# A nanobody against the bacterial adaptor ClpS

The starting design was a nanobody (VHH) of 116 residues that had no settled position on its target in the model. That target was ClpS, a bacterial adaptor protein that delivers substrates to an ATP-dependent Clp protease. All structures and changes in binding described here were computed, not measured.

Target sequence: MPDLPDRADDAEVLSETASKLEKPKLYKVLLHNDDFTTMDFVVFILSHVFSRPEAESIAIMLQVHNEGVGVAGIYPYEIATMKADKATNLAKAREFPLLCTIEEE

Starting nanobody: QVQLVESGGGLVQPGGRLRLSCAASGFTSSILLVQWYRQSPGTERELVAAIGSEDPFTDYGDSVKGRFTISRDNAKTTVYLEMNSLKPEDTATYYCSALTLRGKYWGRGTQVTVSS

This is the structural model for those sequences.
């Protein structure tokens, strides 16, 4: 082993590991297109559950409609789960089959 | 020409009732949502209630939940806000808005004053 590692390099590796452990992972909440959930309901959910500005809510709704899936928002795990559950419960109350999923960013 | 016309505001005593109307005309794009907002001087507009244009789902601001009811007529050209158990903090100008794919439209507002 001809190379001797710098002790500062070892400290940098440990520091980066600790820094990554201190940062919360973020999760996307995804809305999936279906044939029954209405466009006005999707815009409502994006505006009122995910707090998107109305212009963005329309743009994301069109993305869901045209591309099959759209990102409603990005949050720490607990908040992403809470918002996905709220959207799902509102959809179920109206008998919409809206699918909300969460995936790590 | 696109128009939203509010009516039904007025002066009422605490505990009283009012019914606001929002008549929509001249829209060429489909309306997605109709909403009621309110604003007191020196504050930002606050969402009061919303109703879907195709599906009649509804939602309400926390401060009015259980007291206000949003609805619309069968022709879907007029949206109502039934206001019950009115409180002095409900005093505001109430605005109707319509969200469409082409933008958001506003009425001129109607004043509601709740005072002893």
């Amino acid at each position: 082993m001809p190379d001797l590692p710098d002790r500062a390099d070892d400290a940098e590796v440990l520091s980066e590991t600790a820094s990554k452990l201190e940062k919360p992972k973020l999760y996307k909440v995804l809305l999936h297109n279906d044939d029954f959930t209405t466009m006005d309901f999707v815009v409502f959910i994006l505006s009122h559950v995910f707090s998107r500005p109305e212009a963005e809510s329309i743009a994301i709704m069109l993305q869901v409609h045209n591309e099959g899936v759209g990102v409603a928002g990005i949050y720490p795990y607990e908040i992403a789960t809470m918002k996905a559950d709220k959207a799902t419960n509102l959809a179920k109350a109206r008998e919409f089959p809206l699918l909300c999923t969460i995936e790590e960013e | 020409q696109v128009q939203l016309v509010e009516s039904g505001g007025g002066l009422v005593q605490p505990g009283g009732r009012l019914r606001l109307s929002c008549a929509a005309s001249g829209f060429t794009s489909s309306i997605l949502l109709v909403q009621w907002y309110r604003q007191s001087p020196g504050t930002e507009r606050e969402l009061v209630a919303a109703i879907g244009s195709e599906d009649p789902f509804t939602d309400y601001g926390d401060s009015v939940k259980g007291r206000f009811t949003i609805s619309r007529d069968n022709a879907k050209t007029t949206v109502y806000l039934e206001m019950n158990s009115l409180k002095p903090e409900d005093t505001a100008t109430y605005y109707c808005s319509a969200l469409t794919l082409r933008g958001k439209y506003w009425g001129r507002g109607t004043q509601v004053t709740v005072s002893s």

Residues are numbered sequentially along each chain, not by an antibody scheme. Each candidate was made from the best design up to that point, called the current lead, and compared with it.

## Position 57 in CDR2

The first candidate changed the binder's Phe57 to Gly, in the CDR2 loop, and predicted binding was weaker. Neither version could be placed reliably on ClpS, so contacts offered no explanation. Glycine removes the side chain and makes a loop more flexible, either of which may have mattered. The starting design remained the current lead.

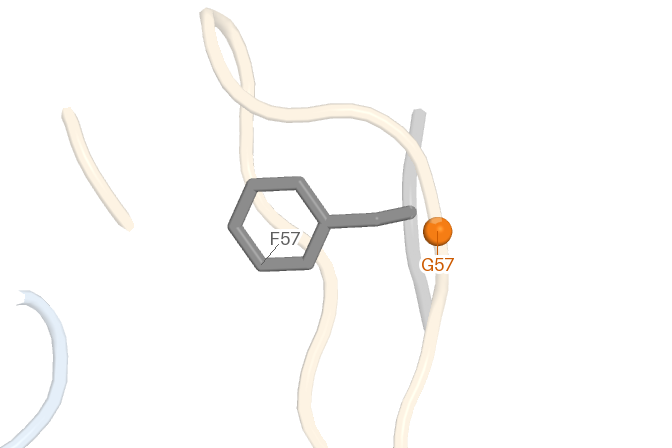
Phe57 to Gly, with the old binder laid onto the new pose and no target residue near enough to draw; close-ups show old side chains in gray, new ones in orange and target residues in blue. Throughout, dashed lines are the polar contacts of just the one model drawn; the text counts only contacts that most of the models share.

Changing Phe57 to Tyr gave a candidate that was predicted to bind worse, and it was dropped. Its position on the target was still uncertain. Tyrosine keeps the large aromatic ring and adds a hydroxyl, so any difficulty caused by the ring's bulk would probably have persisted.

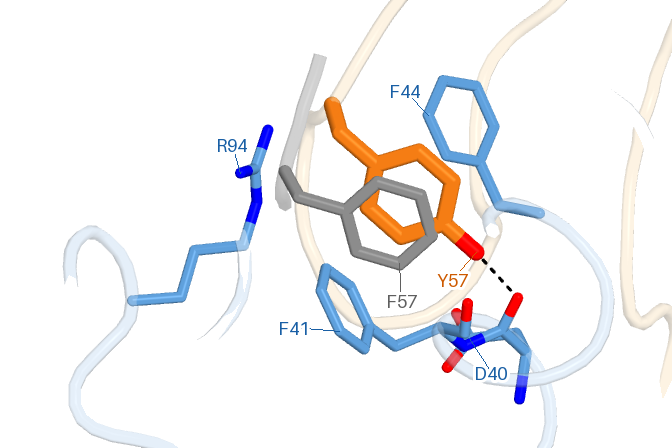
Phe57 to Tyr, shown with target Asp40, Phe41, Phe44 and Arg94.

With Phe57 to Val, predicted binding was far stronger. The nanobody now took up a well-defined pose, with Val57 resting against Phe41 and Phe44 on a ClpS helix. Taken together, the variants suggested that these target rings suited a compact hydrophobic partner: glycine offered them nothing, while another ring may have been too large. This candidate became the current lead.

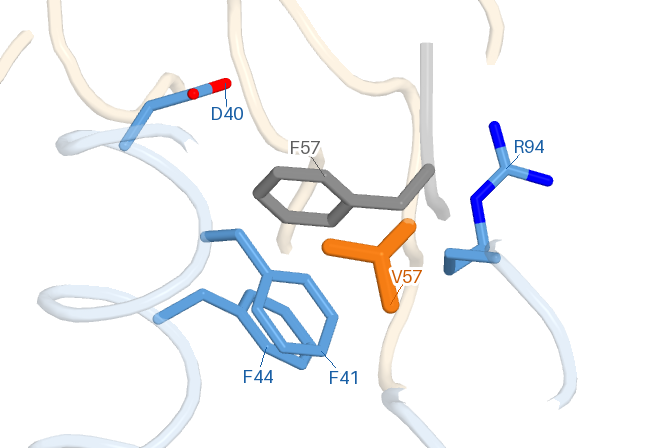
Phe57 to Val, shown with target Asp40, Phe41, Phe44 and Arg94.

## The CDR loops along the target helices

Two CDR2 edits, Asp55 to Asn and Asp59 to Asn, together made the nanobody much less likely to bind, by the model. In the current lead, Asp55 lay against target Arg94 and Phe96, formed a salt bridge with that arginine and made a backbone hydrogen bond to target Asp40. Binder Asp59 touched target Phe44 and His48 and hydrogen-bonded to the histidine. The amides kept roughly the same shapes without the charges, and the pose became uncertain. Neither edit could be blamed separately, and neither was kept.

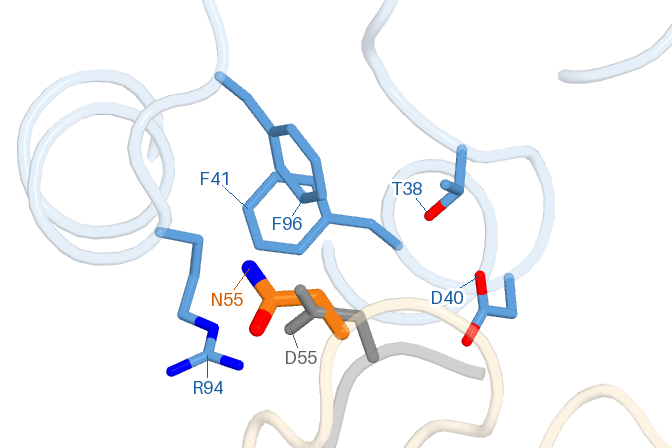
Asp55 to Asn, laid onto the earlier pose, with target Thr38, Asp40, Phe41, Arg94 and Phe96.

In CDR1, Leu32 to Phe weakened predicted binding greatly and was set aside. Leu32 had sat against Asp40 and Ile58 of ClpS, whereas the variant had no dependable placement. The larger, stiffer side chain may have been hard to accommodate in this design, though no contacts were available to confirm that.

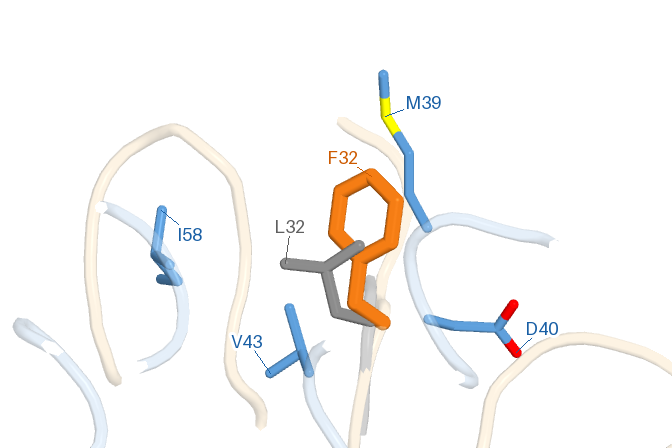
Leu32 to Phe, laid onto the earlier pose, with target Met39, Asp40, Val43 and Ile58.

A candidate combining Pro56 to Glu in CDR2 with Leu99 to Val in CDR3 was predicted to bind much worse. Pro56 had leaned on target Arg94, and Leu99 on target Glu54 and Ile58. Although a glutamate might have paired with the arginine, no clear pose emerged. Losing proline's rigidity or leucine's reach could each have been responsible. The current lead stood.

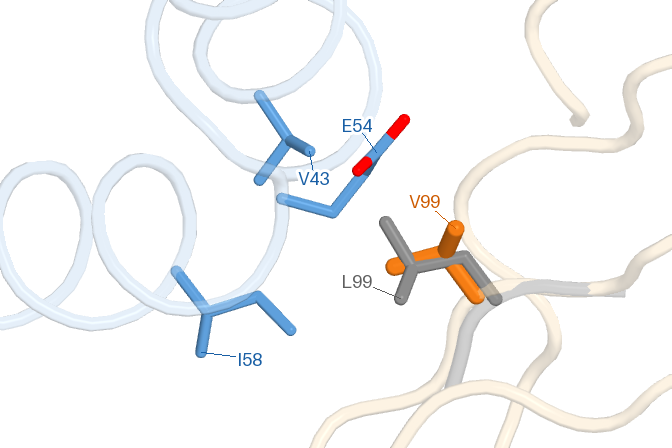
Leu99 to Val, shown with target Val43, Glu54 and Ile58.

Predicted binding was weaker when Val57 to Ile was paired with Leu101 to Pro in CDR3. Ile57 kept the contacts with target Phe41 and Phe44 and also reached Leu90. Binder Leu101 had grazed target Ile58 and Met61, while Pro101 grazed only Ile58. The larger residue at 57 may have crowded its site, or proline may have constrained CDR3 unfavorably. Both edits were discarded.

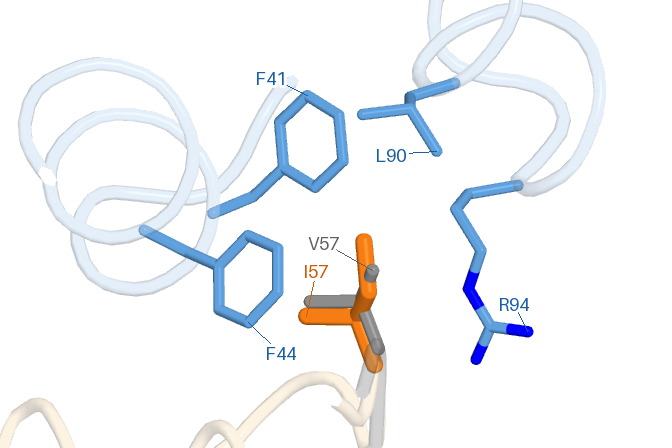
Val57 to Ile, shown with target Phe41, Phe44, Leu90 and Arg94.

Asp55 to Gln together with Leu99 to Phe left the design far less likely to bind, according to the model, and was not retained. Glutamine removed the charge that had paired with target Arg94, and phenylalanine put a broad ring where leucine had met target Glu54 and Ile58. The complex was no longer well defined, and this candidate could not separate the two effects.

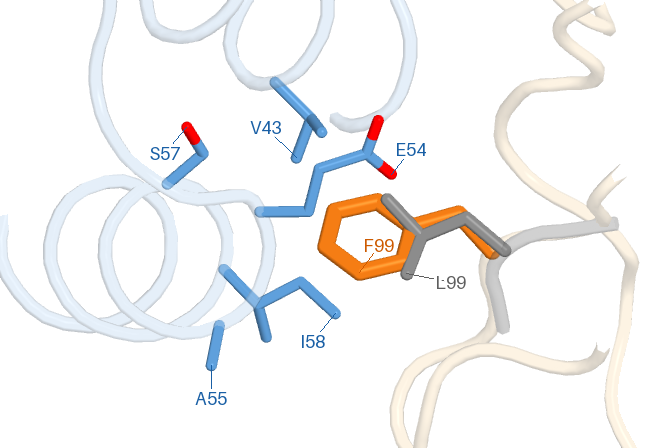
Leu99 to Phe, shown with target Val43, Glu54, Ala55, Ser57 and Ile58.

The CDR1 edit Leu33 to Phe gave weaker predicted binding. The ring retained leucine's contacts with target Val43 and Phe44 and added Asp40, but CDR2 contacts changed too. Binder Val57 gained contact with target Arg94 while Asp55 lost its packing there, and binder Asp59 no longer nestled against target Phe44 and His48. The extra bulk seemed to disturb the neighboring loop's fit, and Leu33 stayed.

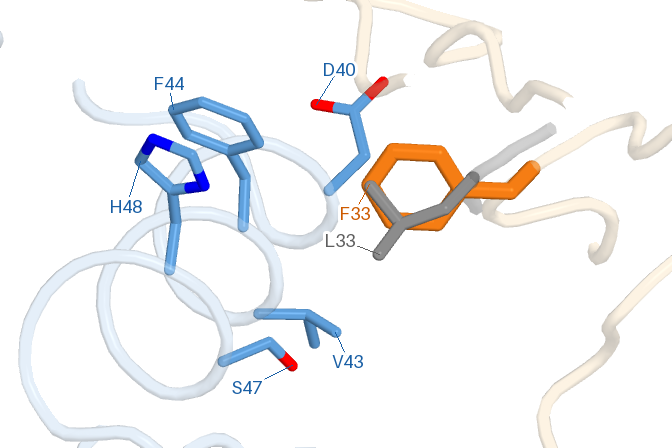
Leu33 to Phe, shown with target Asp40, Val43, Phe44, Ser47 and His48.

## CDR2 and the surrounding contacts

After the edit Thr58 to Val, the nanobody was predicted to bind far worse. Thr58 had only brushed target Phe44, yet the variant could not be positioned with confidence, so direct contacts did not explain the result. Valine has a methyl in place of threonine's hydroxyl, which may have been supporting the binder's own structure. Thr58 was retained.

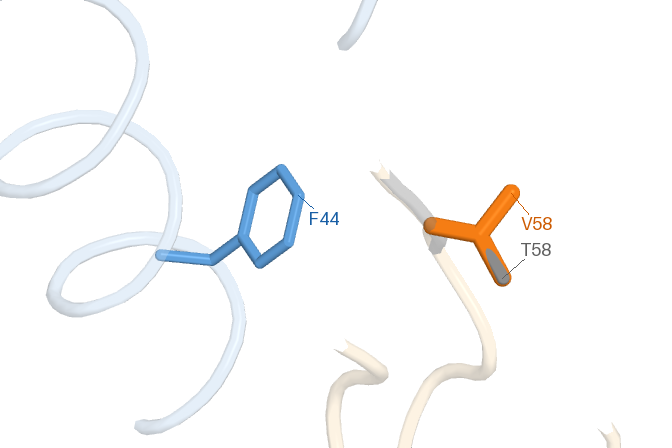
Thr58 to Val, shown with target Phe44.

Changing Asp55 to Val made predicted binding stronger. The salt bridge with target Arg94 disappeared, but Val55 still lay against Arg94 and Phe96 and kept the backbone hydrogen bond to target Asp40. Elsewhere, binder Ala50 met target His48, and binder Pro56 gained a backbone hydrogen bond to Arg94. A small nonpolar side chain plausibly suited the phenylalanine ring and the arginine's hydrocarbon stem well enough to make the charge dispensable. This candidate, carrying Val55 and Val57, became the current lead.

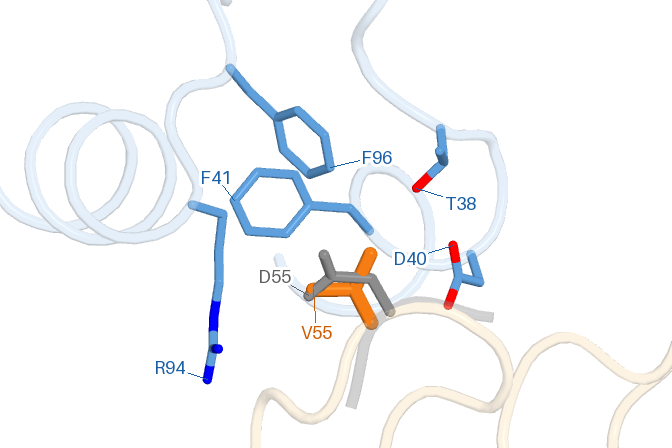
Asp55 to Val, shown with target Thr38, Asp40, Phe41, Arg94 and Phe96.

The pairing of Val55 to Leu and Leu101 to Ala produced much weaker predicted binding and was dropped. No reliable pose remained. Leucine is longer than valine and branches farther out, so it may have fitted poorly beside target Arg94 and Phe96. Alanine also cut back the side chain that had lightly touched target Ile58 and Met61, leaving the cause unresolved.

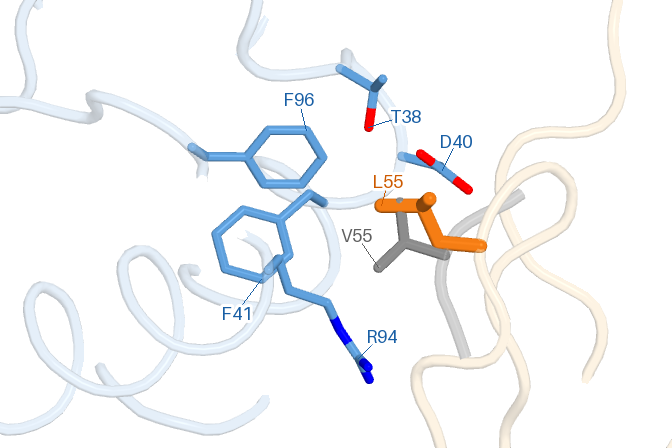
Val55 to Leu, shown with target Thr38, Asp40, Phe41, Arg94 and Phe96.

By the model, a candidate with Ala50 to Asn in CDR2 and Lys104 to Arg in CDR3 was much less likely to bind. Ala50 had rested on target His48, and Lys104 had formed a salt bridge with target Glu54; the variant's placement was unclear. Asparagine adds size and polarity, while arginine keeps the charge in a different shape, so either might have spoiled a close fit. The current lead was unchanged.

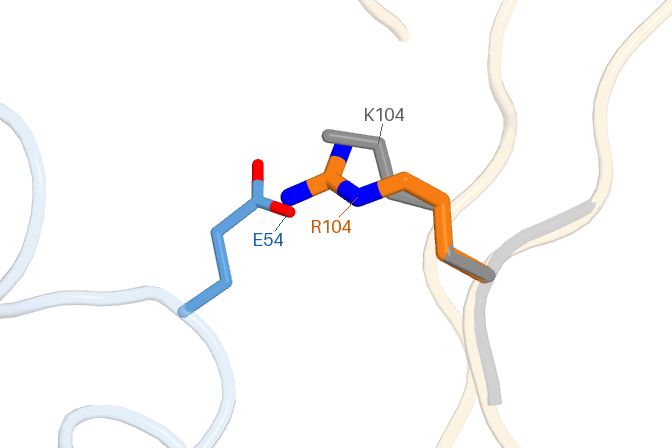
Lys104 to Arg, laid onto the earlier pose, with target Glu54.

## Around target Ile58 and across to CDR2

Leu32 to Phe, now made with Val55 present, gave a candidate predicted to bind worse than the current lead. This time the pose was well defined. Phe32 kept the contacts that leucine made in this design, with target Met39, Asp40 and Ile58, and added Val43 and Met61. The wider hydrophobic contact did not account for the poorer outcome, and the candidate was set aside.

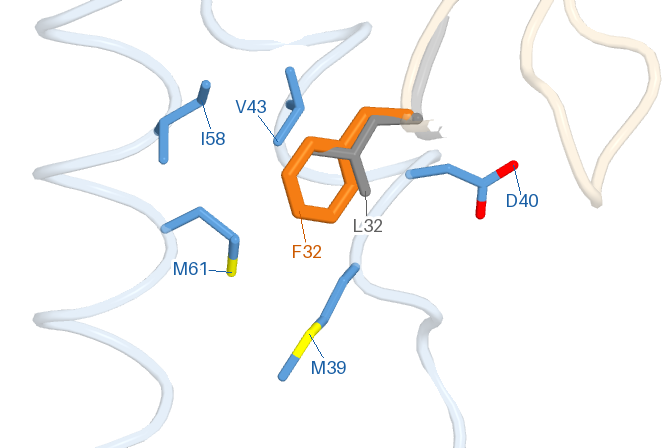
Leu32 to Phe, shown with target Met39, Asp40, Val43, Ile58 and Met61.

The single edit Leu99 to Tyr made predicted binding far weaker and was not kept. Leucine had fitted against target Glu54 and Ile58, but with tyrosine the model found no convincing arrangement. A long, rigid ring with a polar tip may have needed more room than this part of the helix allowed.

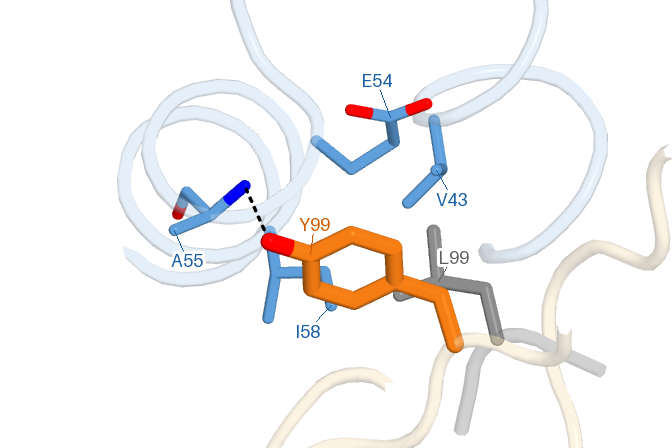
Leu99 to Tyr, shown with target Val43, Glu54, Ala55 and Ile58.

With Leu99 to Phe alone, the nanobody was predicted to bind much worse. Leucine's fit against target Glu54 and Ile58 again gave way to an uncertain pose. Because phenylalanine lacks tyrosine's hydroxyl, the ring's size or shape was the likelier problem in both candidates. Leu99 stayed.

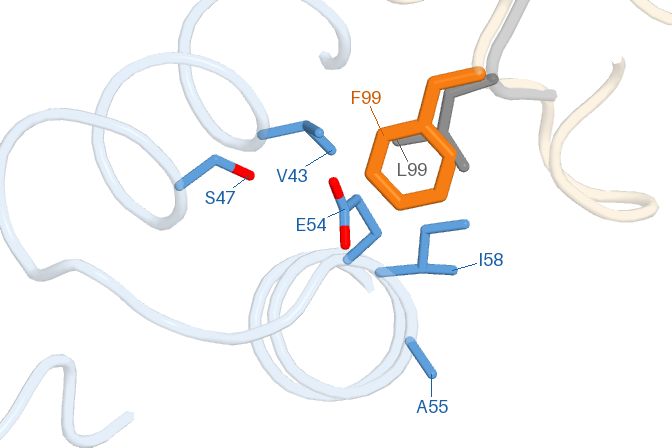
Leu99 to Phe, shown with target Val43, Ser47, Glu54, Ala55 and Ile58.

Combining Leu33 to Ile with Leu99 to Trp left predicted binding far weaker, although a defined pose survived. Ile33 met target Val43 and Phe44 as leucine had. Trp99 touched target Val43, Ser47 and Glu54 but no longer Ile58. Binder Leu32 also lost Ile58, and binder Gln35 lost its hydrogen bond to target Glu54. This was consistent with aromatic bulk at 99 displacing nearby contacts, though a contribution from Ile33 could not be excluded. Neither edit was carried forward.

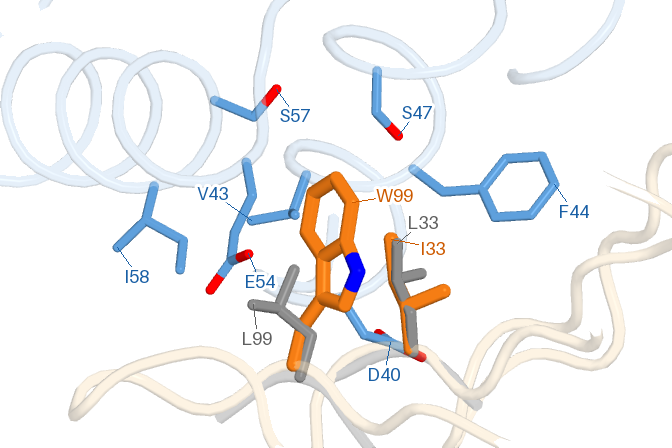
Leu99 to Trp and Leu33 to Ile, with target Asp40, Val43, Phe44, Ser47, Glu54, Ser57 and Ile58.

A candidate carrying Leu32 to Phe and Pro56 to Asp was predicted to bind better, and it became the current lead. Phe32 again added target Val43 and Met61 to its contacts with Met39, Asp40 and Ile58. Asp56 kept the backbone hydrogen bond to target Arg94 but lost proline's packing against it. Binder Leu101 gained contact with target Leu62, while binder Ala50 left target His48.

Since Phe32 alone had lowered predicted binding in the same parent, Asp56 made the difference when Phe32 was present. It may have freed the CDR2 backbone or placed a helpful negative charge near Arg94, although no salt bridge appeared. Asp56 was never tried alone, so whether Phe32 added anything remained unknown.

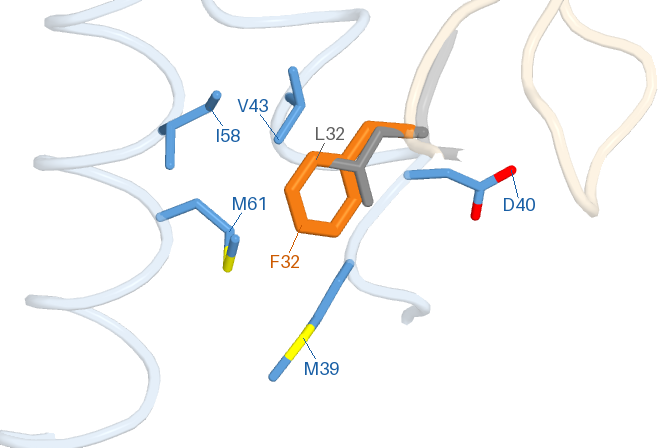
Leu32 to Phe, shown with target Met39, Asp40, Val43, Ile58 and Met61.

Val57 to Phe, made together with Asp59 to Thr, left the nanobody far less likely to bind, by the model. Val57 had been seated against target Phe41, Phe44 and Arg94, and Asp59 had touched target Phe44 and hydrogen-bonded to His48. The pose became uncertain, as it had been with Phe57 at the start, though replacing the aspartate may also have hurt. Both edits were dropped.

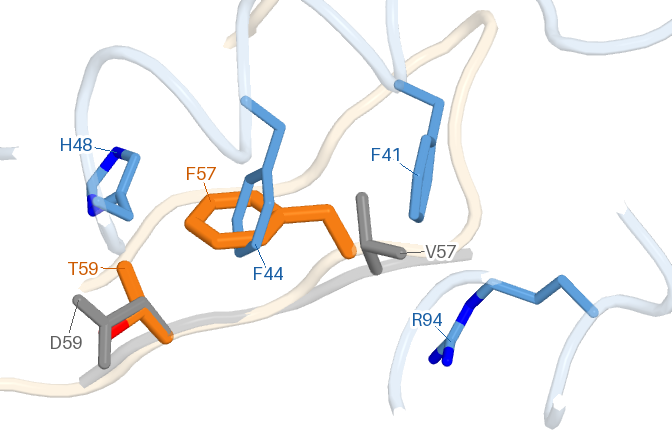
Val57 to Phe and Asp59 to Thr, laid onto the earlier pose, with target Phe41, Phe44, His48 and Arg94.

## The whole interface

The best design carried Leu32 to Phe, Asp55 to Val, Pro56 to Asp and Phe57 to Val. It was predicted to bind far better than the starting nanobody, and its interface was modelled with confidence.

Final nanobody: QVQLVESGGGLVQPGGRLRLSCAASGFTSSIFLVQWYRQSPGTERELVAAIGSEVDVTDYGDSVKGRFTISRDNAKTTVYLEMNSLKPEDTATYYCSALTLRGKYWGRGTQVTVSS

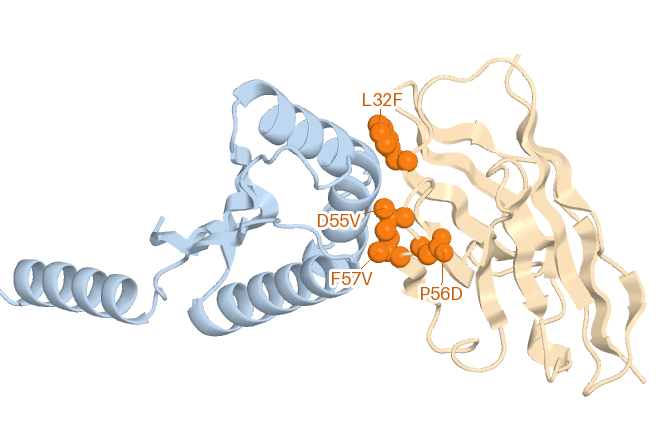
The final complex, with the target in pale blue, the binder in pale orange and side chains that differ from the start as orange spheres.

On this largely helical face of ClpS, the predictions favored compact hydrophobic side chains in CDR2. The clearest case was binder Val57 against target Phe41 and Phe44, followed by Val55 against target Thr38, Asp40, Arg94 and Phe96. Leucine was preferred at binder position 33, facing target Val43 and Phe44, and at 99, facing target Glu54 and Ile58. Binder Phe32 covered the patch between target Met39 and Met61, but was favored only alongside Asp56.

Polar contacts surrounded this packing. Binder Ser53, Glu54 and Val55 made backbone hydrogen bonds to target Asp40, as binder Asp56 did to target Arg94. Binder Asp59 hydrogen-bonded to target His48, while binder Gln35 and Lys104 engaged the target's Glu54. The predictions supported keeping the binder's Thr58 and, less directly, Asp59, Leu101 and Lys104, which were changed only in paired edits.

The predictions went against aromatic rings at binder positions 33, 57 and 99, and against glycine at 57. They generally favored side chains sized to their sites, and touching more of the target did not by itself bring stronger predicted binding.